# Nanobody substitutions against a Pseudomonas DUF7693 protein

The target is a DUF7693 domain-containing protein from Pseudomonas.

Target sequence: MPTLLSREVYQQLRDAAMGVRTLQLVQQHQLDGQRWVDIDGWQLLLDFEGDRLHHCEHCRHPDGREGSLDTWQRYGTNPVSLLSTWEMAQIEQLLRQKPTGACVTQPA

Starting nanobody, numbered sequentially along the chain: QVQLVESGGGSVQAGGSLRLSCAASGRTSSLEFMAWFRQAPGKERENVAVIYIDDGSLYYAESVKGRFTISRDNAKNTVYLQMNSLKPEDTAVYYCAALSKDSRRGYYGGGIDYWGQGTQVTVSS

The predicted pose of the binder on its target:
């Protein structure tokens, strides 16, 4: 199986931060700071220090390809390290909670 | 220290077109992206379109896909927003924005670094 590249996972995260893909909290694992997240069918295990996004532990593409912290650190850079501080802040805000939906609204 | 100046706003009937320009000046060499945001009366400011400087990637809000096109002049620090098939719902103040490549991890923040003063777009039915 081809491994998911760090830049592929970064692109998915960037798309979510930009609001063109839907990011949802699937499940909070009760280990400190880890959260299972879905972005348009991609499943990501994200690791937080407090409320700050720190790194991506694991990602599974809908086609079955996977990437993990070990793979990315041996051959490249963690996908979260490729995000700007603004992009990280958007993801953190989406996961903290949304007081109202920010998606485009169809007028009547 | 980047300054952004928008131009090209105005009034147009529904179905019409407008082209906005944003001229960037100052220390523009370290920008990550330039973007357009808008704020309609009574609503929160929303992202409309983004262009990433290094790889040219384009992003659009769903409400404007197929009608708006963001572009950048390679020889100048100017981005454009071509707005076609305008609707009354597009009425808003449009803001040019830019994000620096600054990635100070651990720093509390994450907002947009630079904003223009805004240009009004009004679409009448």
């Amino acid at each position: 199986m081809p491994t998911l590249l760090s830049r592929e996972v970064y692109q998915q995260l960037r798309d979510a931060a930009m609001g063109v893909r839907t990011l949802q909290l699937v499940q909070q694992h009760q280990l400190d700071g880890q959260r299972w997240v879905d972005i348009d069918g991609w499943q990501l295990l994200l690791d937080f220090e407090g409320d700050r996004l720190h790194h991506c532990e694991h990602c599974r593409h809908p086609d079955g390809r996977e990437g993990s912290l070990d793979t990315w650190q041996r051959y490249g850079t963690n996908p979260v390290s490729l995000l700007s501080t603004w992009e990280m802040a958007q993801i953190e805000q989406l996961l903290r909670q949304k007081p109202t939906g920010a998606c485009v609204t169809q007028p009547a | 220290q980047v300054q952004l100046v928008e131009s090209g706003g105005g009034s147009v009937q529904a179905g019409g077109s407008l082209r906005l320009s944003c001229a960037a000046s100052g220390r523009t060499s370290s920008l990550e992206f330039m973007a357009w945001f808008r704020q309609a009366p009574g609503k929160e400011r929303e992202n409309v379109a983004v262009i990433y400087i290094d790889d040219g990637s384009l992003y659009y809000a769903e409400s404007v896909k197929g009608r708006f096109t963001i572009s950048r002049d390679n020889a100048k620090n100017t981005v454009y927003l071509q707005m076609n098939s305008l609707k009354p719902e597009d009425t808003a103040v449009y803001y040019c924005a830019a994000l620096s490549k600054d990635s100070r991890r651990g720093y509390y923040g994450g907002g947009i670094d630079y904003w223009g003063q805004g240009t009004q777009v009004t679409v009448s039915s």

Every structure described here, and every gain or loss attributed to a substitution, is a computed estimate rather than a measurement.

## The CDR2 and CDR3 loops

D55N, in the binder's CDR2, is predicted to be harmful. It replaces a negative carboxylate with a neutral amide, but neither the variant nor the starting design can be placed reliably on the target, so no contact explains the result. The starting design remains the parent sequence, the best so far and the basis for the next variant.

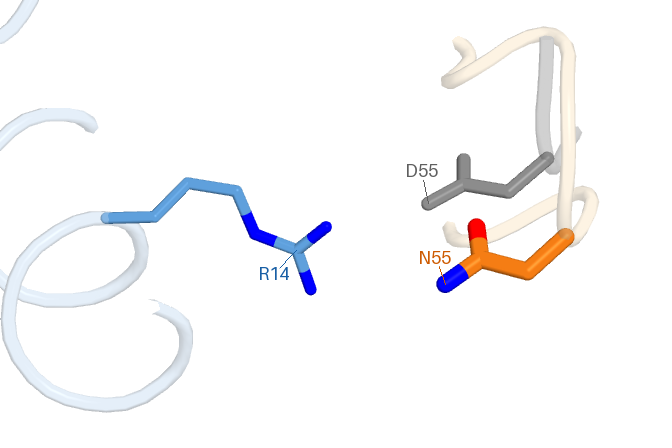
D55N is shown near target R14, with the old side chain in gray, the new one in orange and target residues in blue. Here and below, any dashes link polar atoms that lie close in one sampled model; the text goes by what most predictions agree on, which may be fewer bonds.

G109H, in CDR3, is strongly favored by the calculation. A well-defined complex now emerges, although the histidine only grazes target T85. So light a contact hardly explains the gain; replacing a flexible glycine may instead restrict the loop to a suitable shape. This variant becomes the parent sequence.

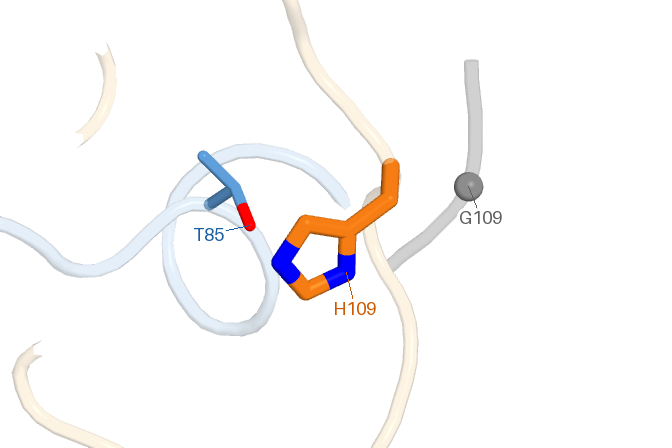
G109H is shown with target T85.

Y52N in CDR2 together with R104Q in CDR3 is predicted to be very harmful. In the parent sequence, binder Y52 lies against target R14 and M18 and hydrogen-bonds to target E87, while binder R104 brushes target S81, L83 and S84's neighbor T85. The variant has no dependable binding mode. Asparagine lacks tyrosine's reach and broad surface, though the arginine's loss may also contribute.

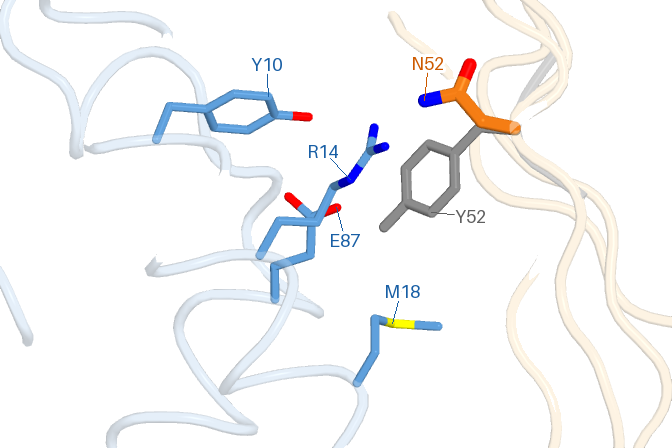
Y52N, overlaid on the parent pose, is shown with target Y10, R14, M18 and E87.

The calculation strongly disfavors Y59D, in CDR2. The tyrosine hydrogen-bonds to target Q11, R14 and D15 and rests against target R14, D15, M18 and V20. With aspartate, the model no longer settles on a complex. A short acid probably cannot cover this mixed polar and hydrophobic patch, and it would bring a like charge toward target D15.

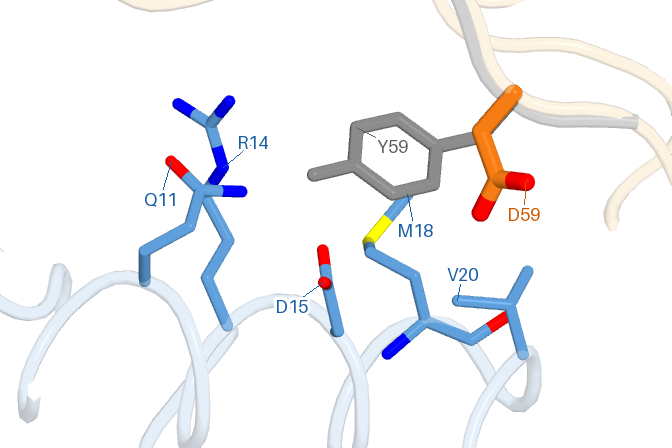
Y59D, overlaid on the parent pose, is shown with target Q11, R14, D15, M18 and V20.

Pairing V50P with Y59F, both in CDR2, is also predicted to do severe harm. Binder V50 normally sits against target M18, and proline could distort the backbone there. Phenylalanine keeps the ring at position 59 but lacks the hydrogen-bonding hydroxyl. Either change could account for the variant's uncertain placement.

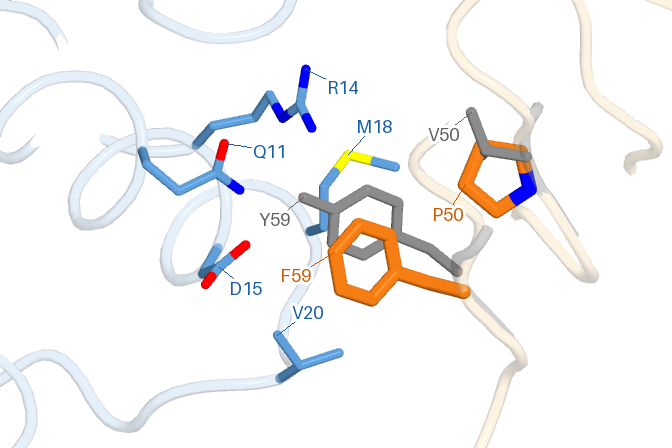
Y59F and V50P, overlaid on the parent pose, are shown with target Q11, R14, D15, M18 and V20.

## CDR1 and its neighboring loops

E32Y in CDR1 with L99M in CDR3 is predicted to be helpful. Binder E32 lies close to target E87, an unfavorable meeting of negative charges. Tyrosine removes that conflict, hydrogen-bonds to target Y10 and E87, and packs against both of them and target S84. Methionine retains leucine's contact with target W86, which binder N47 now also meets. The contacts point to the tyrosine as the likelier source of the gain, but the pair is not separated. Both substitutions enter the parent sequence.

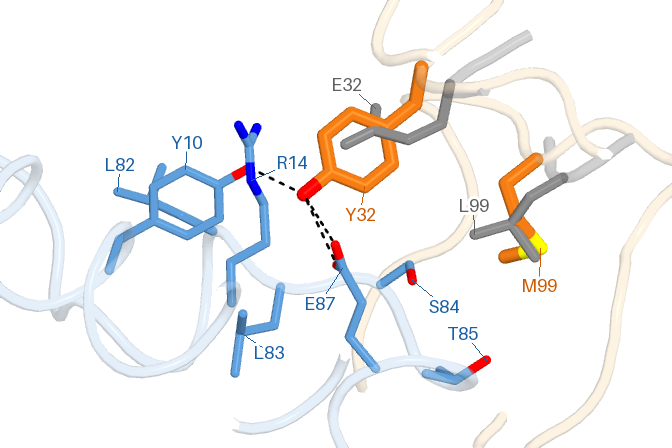
E32Y and L99M are shown with target residues including Y10, S84 and E87.

S57G in CDR2 combined with G111E in CDR3 is favored by the calculation. Glycine gives up the serine's hydrogen bond to target R14, leaving only a glancing contact. The glutamate skims target T85 and W86, much as the glycine before it does. These contacts do not explain the improvement. Both substitutions are carried forward.

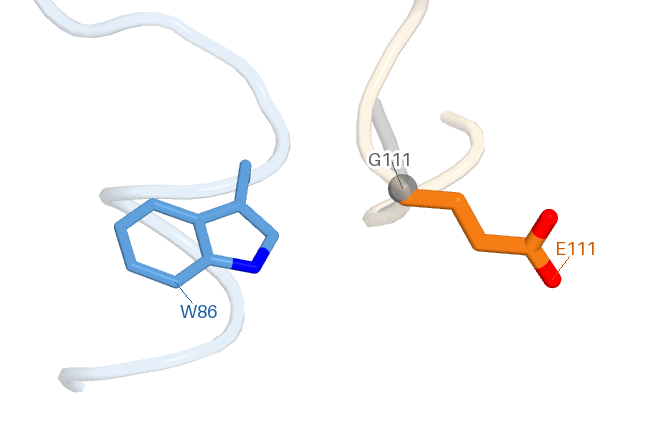
G111E is shown with target W86.

F33H in CDR1 plus M99G in CDR3 is heavily disfavored. Binder F33 and M99 both press against target W86, and the methionine also meets target S84. Histidine is more polar than phenylalanine, and glycine has no side chain, so the pair probably strips hydrophobic cover from the tryptophan. No reliable complex is obtained.

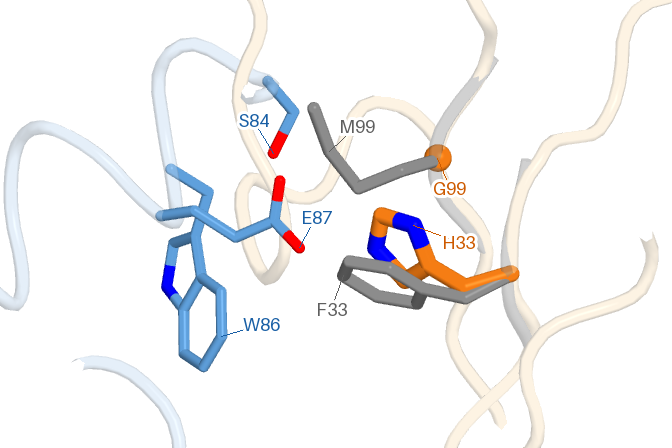
F33H and M99G, overlaid on the parent pose, are shown with target S84, W86 and E87.

## Side chains across the binding face

G57L with Y59I, both in CDR2, is predicted to be harmful. Leucine makes only faint contact with target R14 and D15. Isoleucine keeps the packing on target M18 but loses the rest of the tyrosine's contacts, including its hydrogen bonds. Binder H109 gains contact with target M88, apparently too little to compensate.

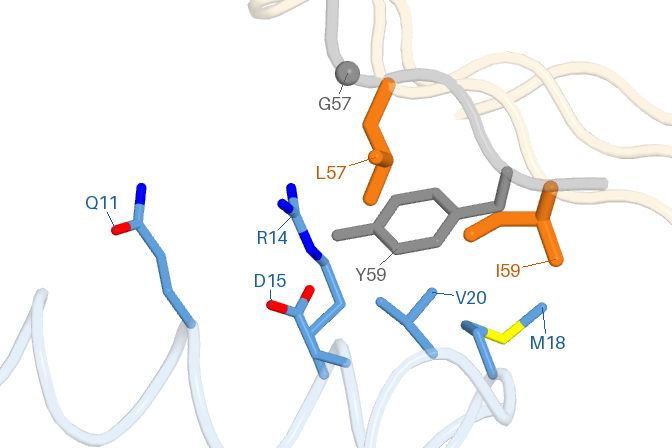
Y59I and G57L are shown with target Q11, R14, D15, M18 and V20.

Y52E, in CDR2, is strongly disfavored by the calculation. In the current parent sequence, the tyrosine packs against target R14 and E87 and hydrogen-bonds to the latter. Glutamate might pair with the arginine, but it removes the ring and would bring negative charge near target E87. The binding mode becomes uncertain, and because the substitution is made alone, it shows that position 52 matters in its own right.

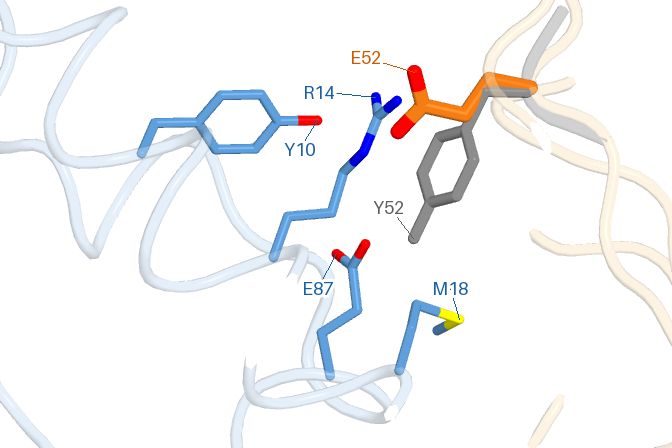
Y52E, overlaid on the parent pose, is shown with target Y10, R14, M18 and E87.

For Y108W, in CDR3, the prediction is very harmful. Binder Y108 fits against target R52, T85 and M88 and hydrogen-bonds to target E92. Tryptophan is also aromatic, yet it yields no convincing complex. Its larger ring system and differently placed donor probably fail to reproduce the tyrosine's fit.

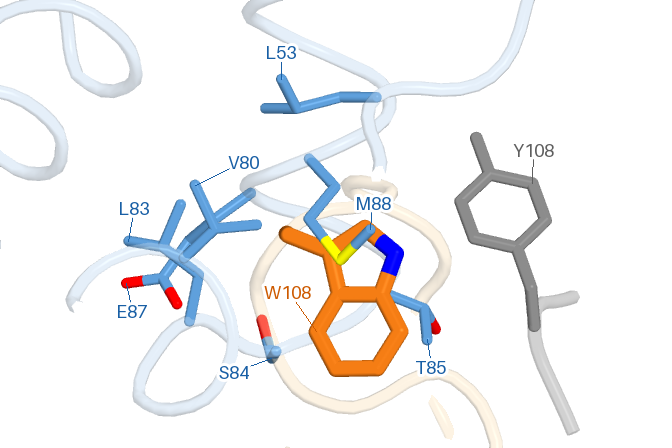
Y108W, overlaid on the parent pose, is shown with target residues including L83, S84, T85 and M88.

The calculation disfavors L31F with Y32D, both in CDR1. Neither residue at position 31 holds a lasting contact with the target. Aspartate at 32 loses the tyrosine's hydrogen bonds and packing and restores a negative charge beside target E87. That is the likelier cause, and a new contact between binder H109 and target M88 does not offset it.

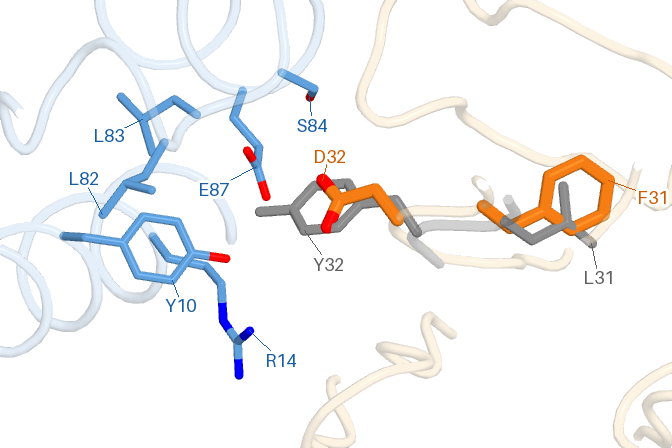
Y32D and L31F are shown with target residues including Y10, S84 and E87.

Y32D paired with Y107H, in CDR3, is likewise predicted to be harmful. The aspartate again sits near target E87, while histidine loses the slight contact that binder Y107 makes with target T85. Similar outcomes with different partners strengthen the inference that an acid is unsuitable at position 32.

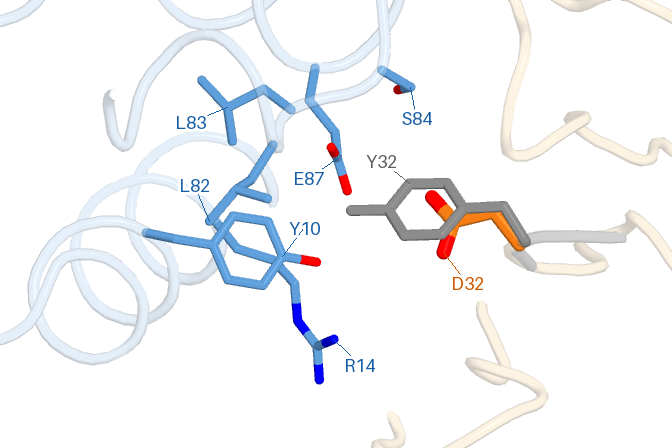
Y32D is shown with target residues including Y10, S84 and E87.

Y59I in CDR2 with G110L in CDR3 is sharply disfavored. Isoleucine reaches target M18 and V20 but cannot supply the tyrosine's hydrogen bonds. In the parent sequence, the backbone of binder G110 hydrogen-bonds to target T85; with leucine, that bond disappears and the side chain lies against target R52 and A89. Binder F33 also gains contact with target M18. The added packing seems a poor exchange for the polar contacts lost at both sites.

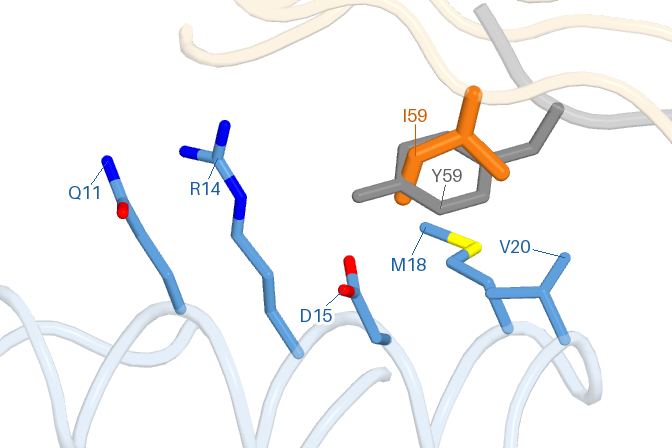
Y59I is shown with target Q11, R14, D15, M18 and V20.

Y52K in CDR2 and S103G in CDR3 are together predicted to be very harmful. Lysine might seem a good partner for target E87, but the nanobody adopts a different pose, in which the lysine meets target S81 and hydrogen-bonds to the backbone of target L83. Position 103 loses its light contact with target S84 and T85. Taken with the asparagine and glutamate variants, this suggests that a polar group at 52 cannot stand in for the tyrosine.

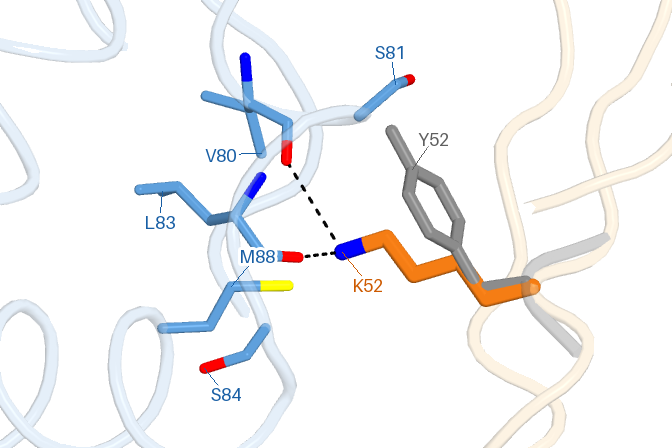
Y52K, with the parent binder overlaid on the new pose, is shown with target V80, S81, L83, S84 and M88.

G57E with Y59F, both in CDR2, is disfavored by the calculation. Glutamate remains at the fringe of target R14 and forms no salt bridge. Phenylalanine preserves packing on target M18 and V20 but loses the contacts with target Q11, R14 and D15, while binder Y32 gains packing on target Y10. The pattern resembles that of isoleucine and suggests that the hydroxyl at 59 matters, although phenylalanine is not tested alone.

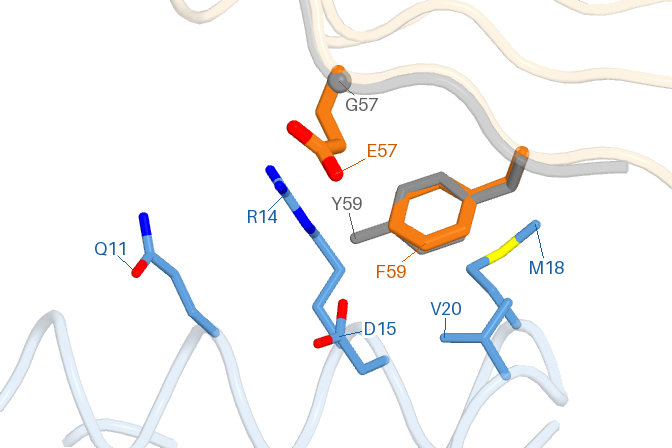
Y59F and G57E are shown with target Q11, R14, D15, M18 and V20.

Combining S103Y and G110F in CDR3 is predicted to be harmful. Despite its size, the tyrosine only brushes target T85. Phenylalanine behaves like leucine at 110, gaining contact with target R52 and A89 while losing the backbone hydrogen bond to target T85. A side chain here may keep the loop from approaching closely enough to form that bond.

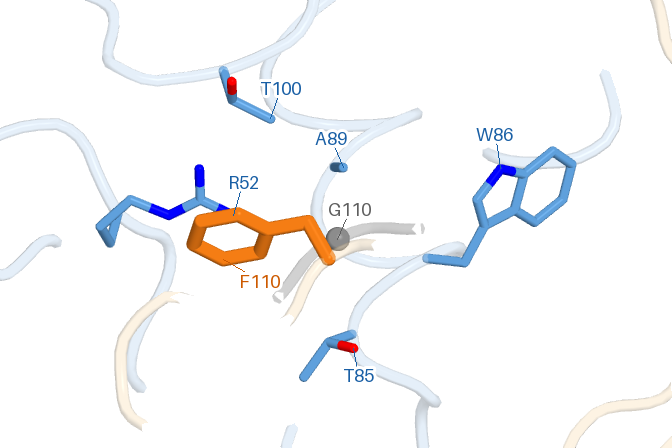
G110F is shown with target residues including R52, T85 and A89.

The calculation strongly disfavors D55Y in CDR2 with Y108S in CDR3. Binder D55 forms a salt bridge with target R14, which neutral tyrosine cannot maintain. Serine keeps a hydroxyl at 108 but is probably too short to reach target E92 or cover target M88. The variant has no well-defined placement, and the two effects cannot be separated.

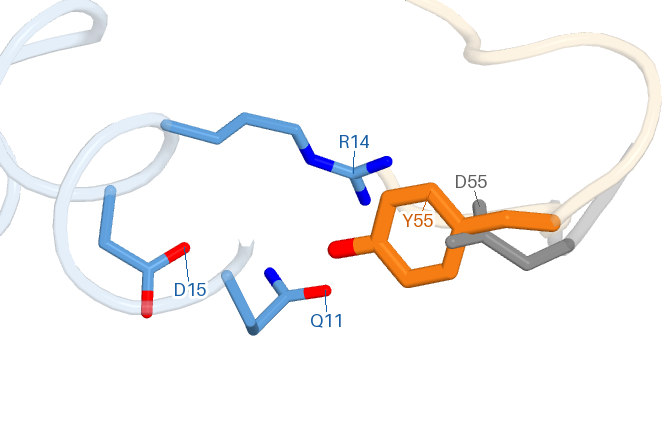
D55Y, overlaid on the parent pose, is shown with target Q11, R14 and D15.

D55Y together with G110L is predicted to be severely harmful. This pair removes the charge that complements target R14 and puts bulk where the binder's backbone bonds to target T85. Again the model finds no trustworthy complex. A need for negative charge at 55 would also fit the earlier D55N result.

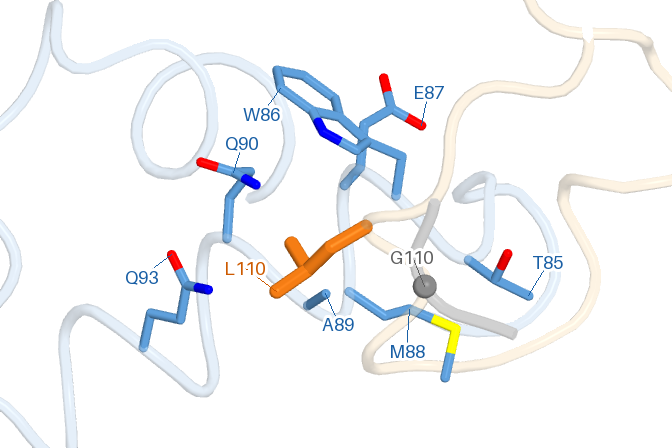
G110L, overlaid on the parent pose, is shown with target residues including T85, W86 and A89.

## The resulting interface

The best design carries E32Y, S57G, L99M, G109H and G111E. The calculation strongly favors it over the starting nanobody and models its interface with confidence.

Final sequence: QVQLVESGGGSVQAGGSLRLSCAASGRTSSLYFMAWFRQAPGKERENVAVIYIDDGGLYYAESVKGRFTISRDNAKNTVYLQMNSLKPEDTAVYYCAAMSKDSRRGYYHGEIDYWGQGTQVTVSS

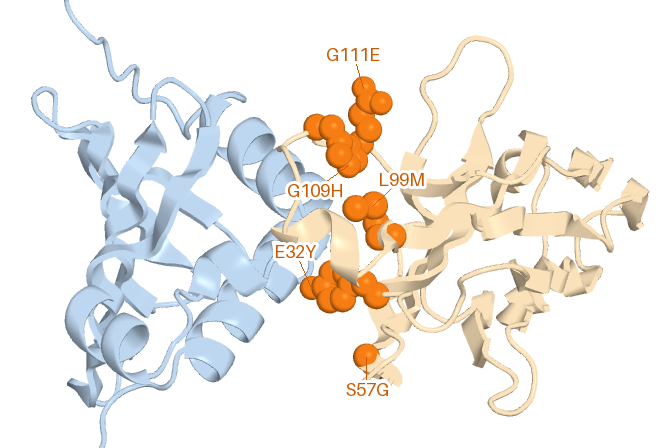
The final complex is shown with the target in pale blue, the binder in pale orange and side chains that differ from the start as orange spheres.

The predictions favor tyrosines that combine packing with hydrogen bonding. Binder Y59 spans the target patch from Q11 to V20, binder Y32 and Y52 both engage target E87, and binder Y108 lies against target R52, T85 and M88 while bonding to target E92. Single substitutions support the importance of positions 52, 59 and 108; the evidence for 32 comes from pairs.

Around these tyrosines, the modelled interface calls for hydrophobic side chains against target W86, supplied by binder F33, M99, I112 and framework F37, and against target M18, supplied by binder V50. An acid at binder position 55 complements target R14. In CDR3, binder R104 lies along target L82 to S84 and bonds to the L82 backbone, while glycine at 110 permits a backbone hydrogen bond to target T85. Histidine is preferred to glycine at 109, perhaps for its effect on loop shape.

The predictions argue against acids near target E87 or D15, bulk at binder position 110, and thinner hydrophobic cover over target W86. They also discourage replacing the interface tyrosines, even with other aromatic residues, or trading their hydrogen bonds for hydrophobic contact alone.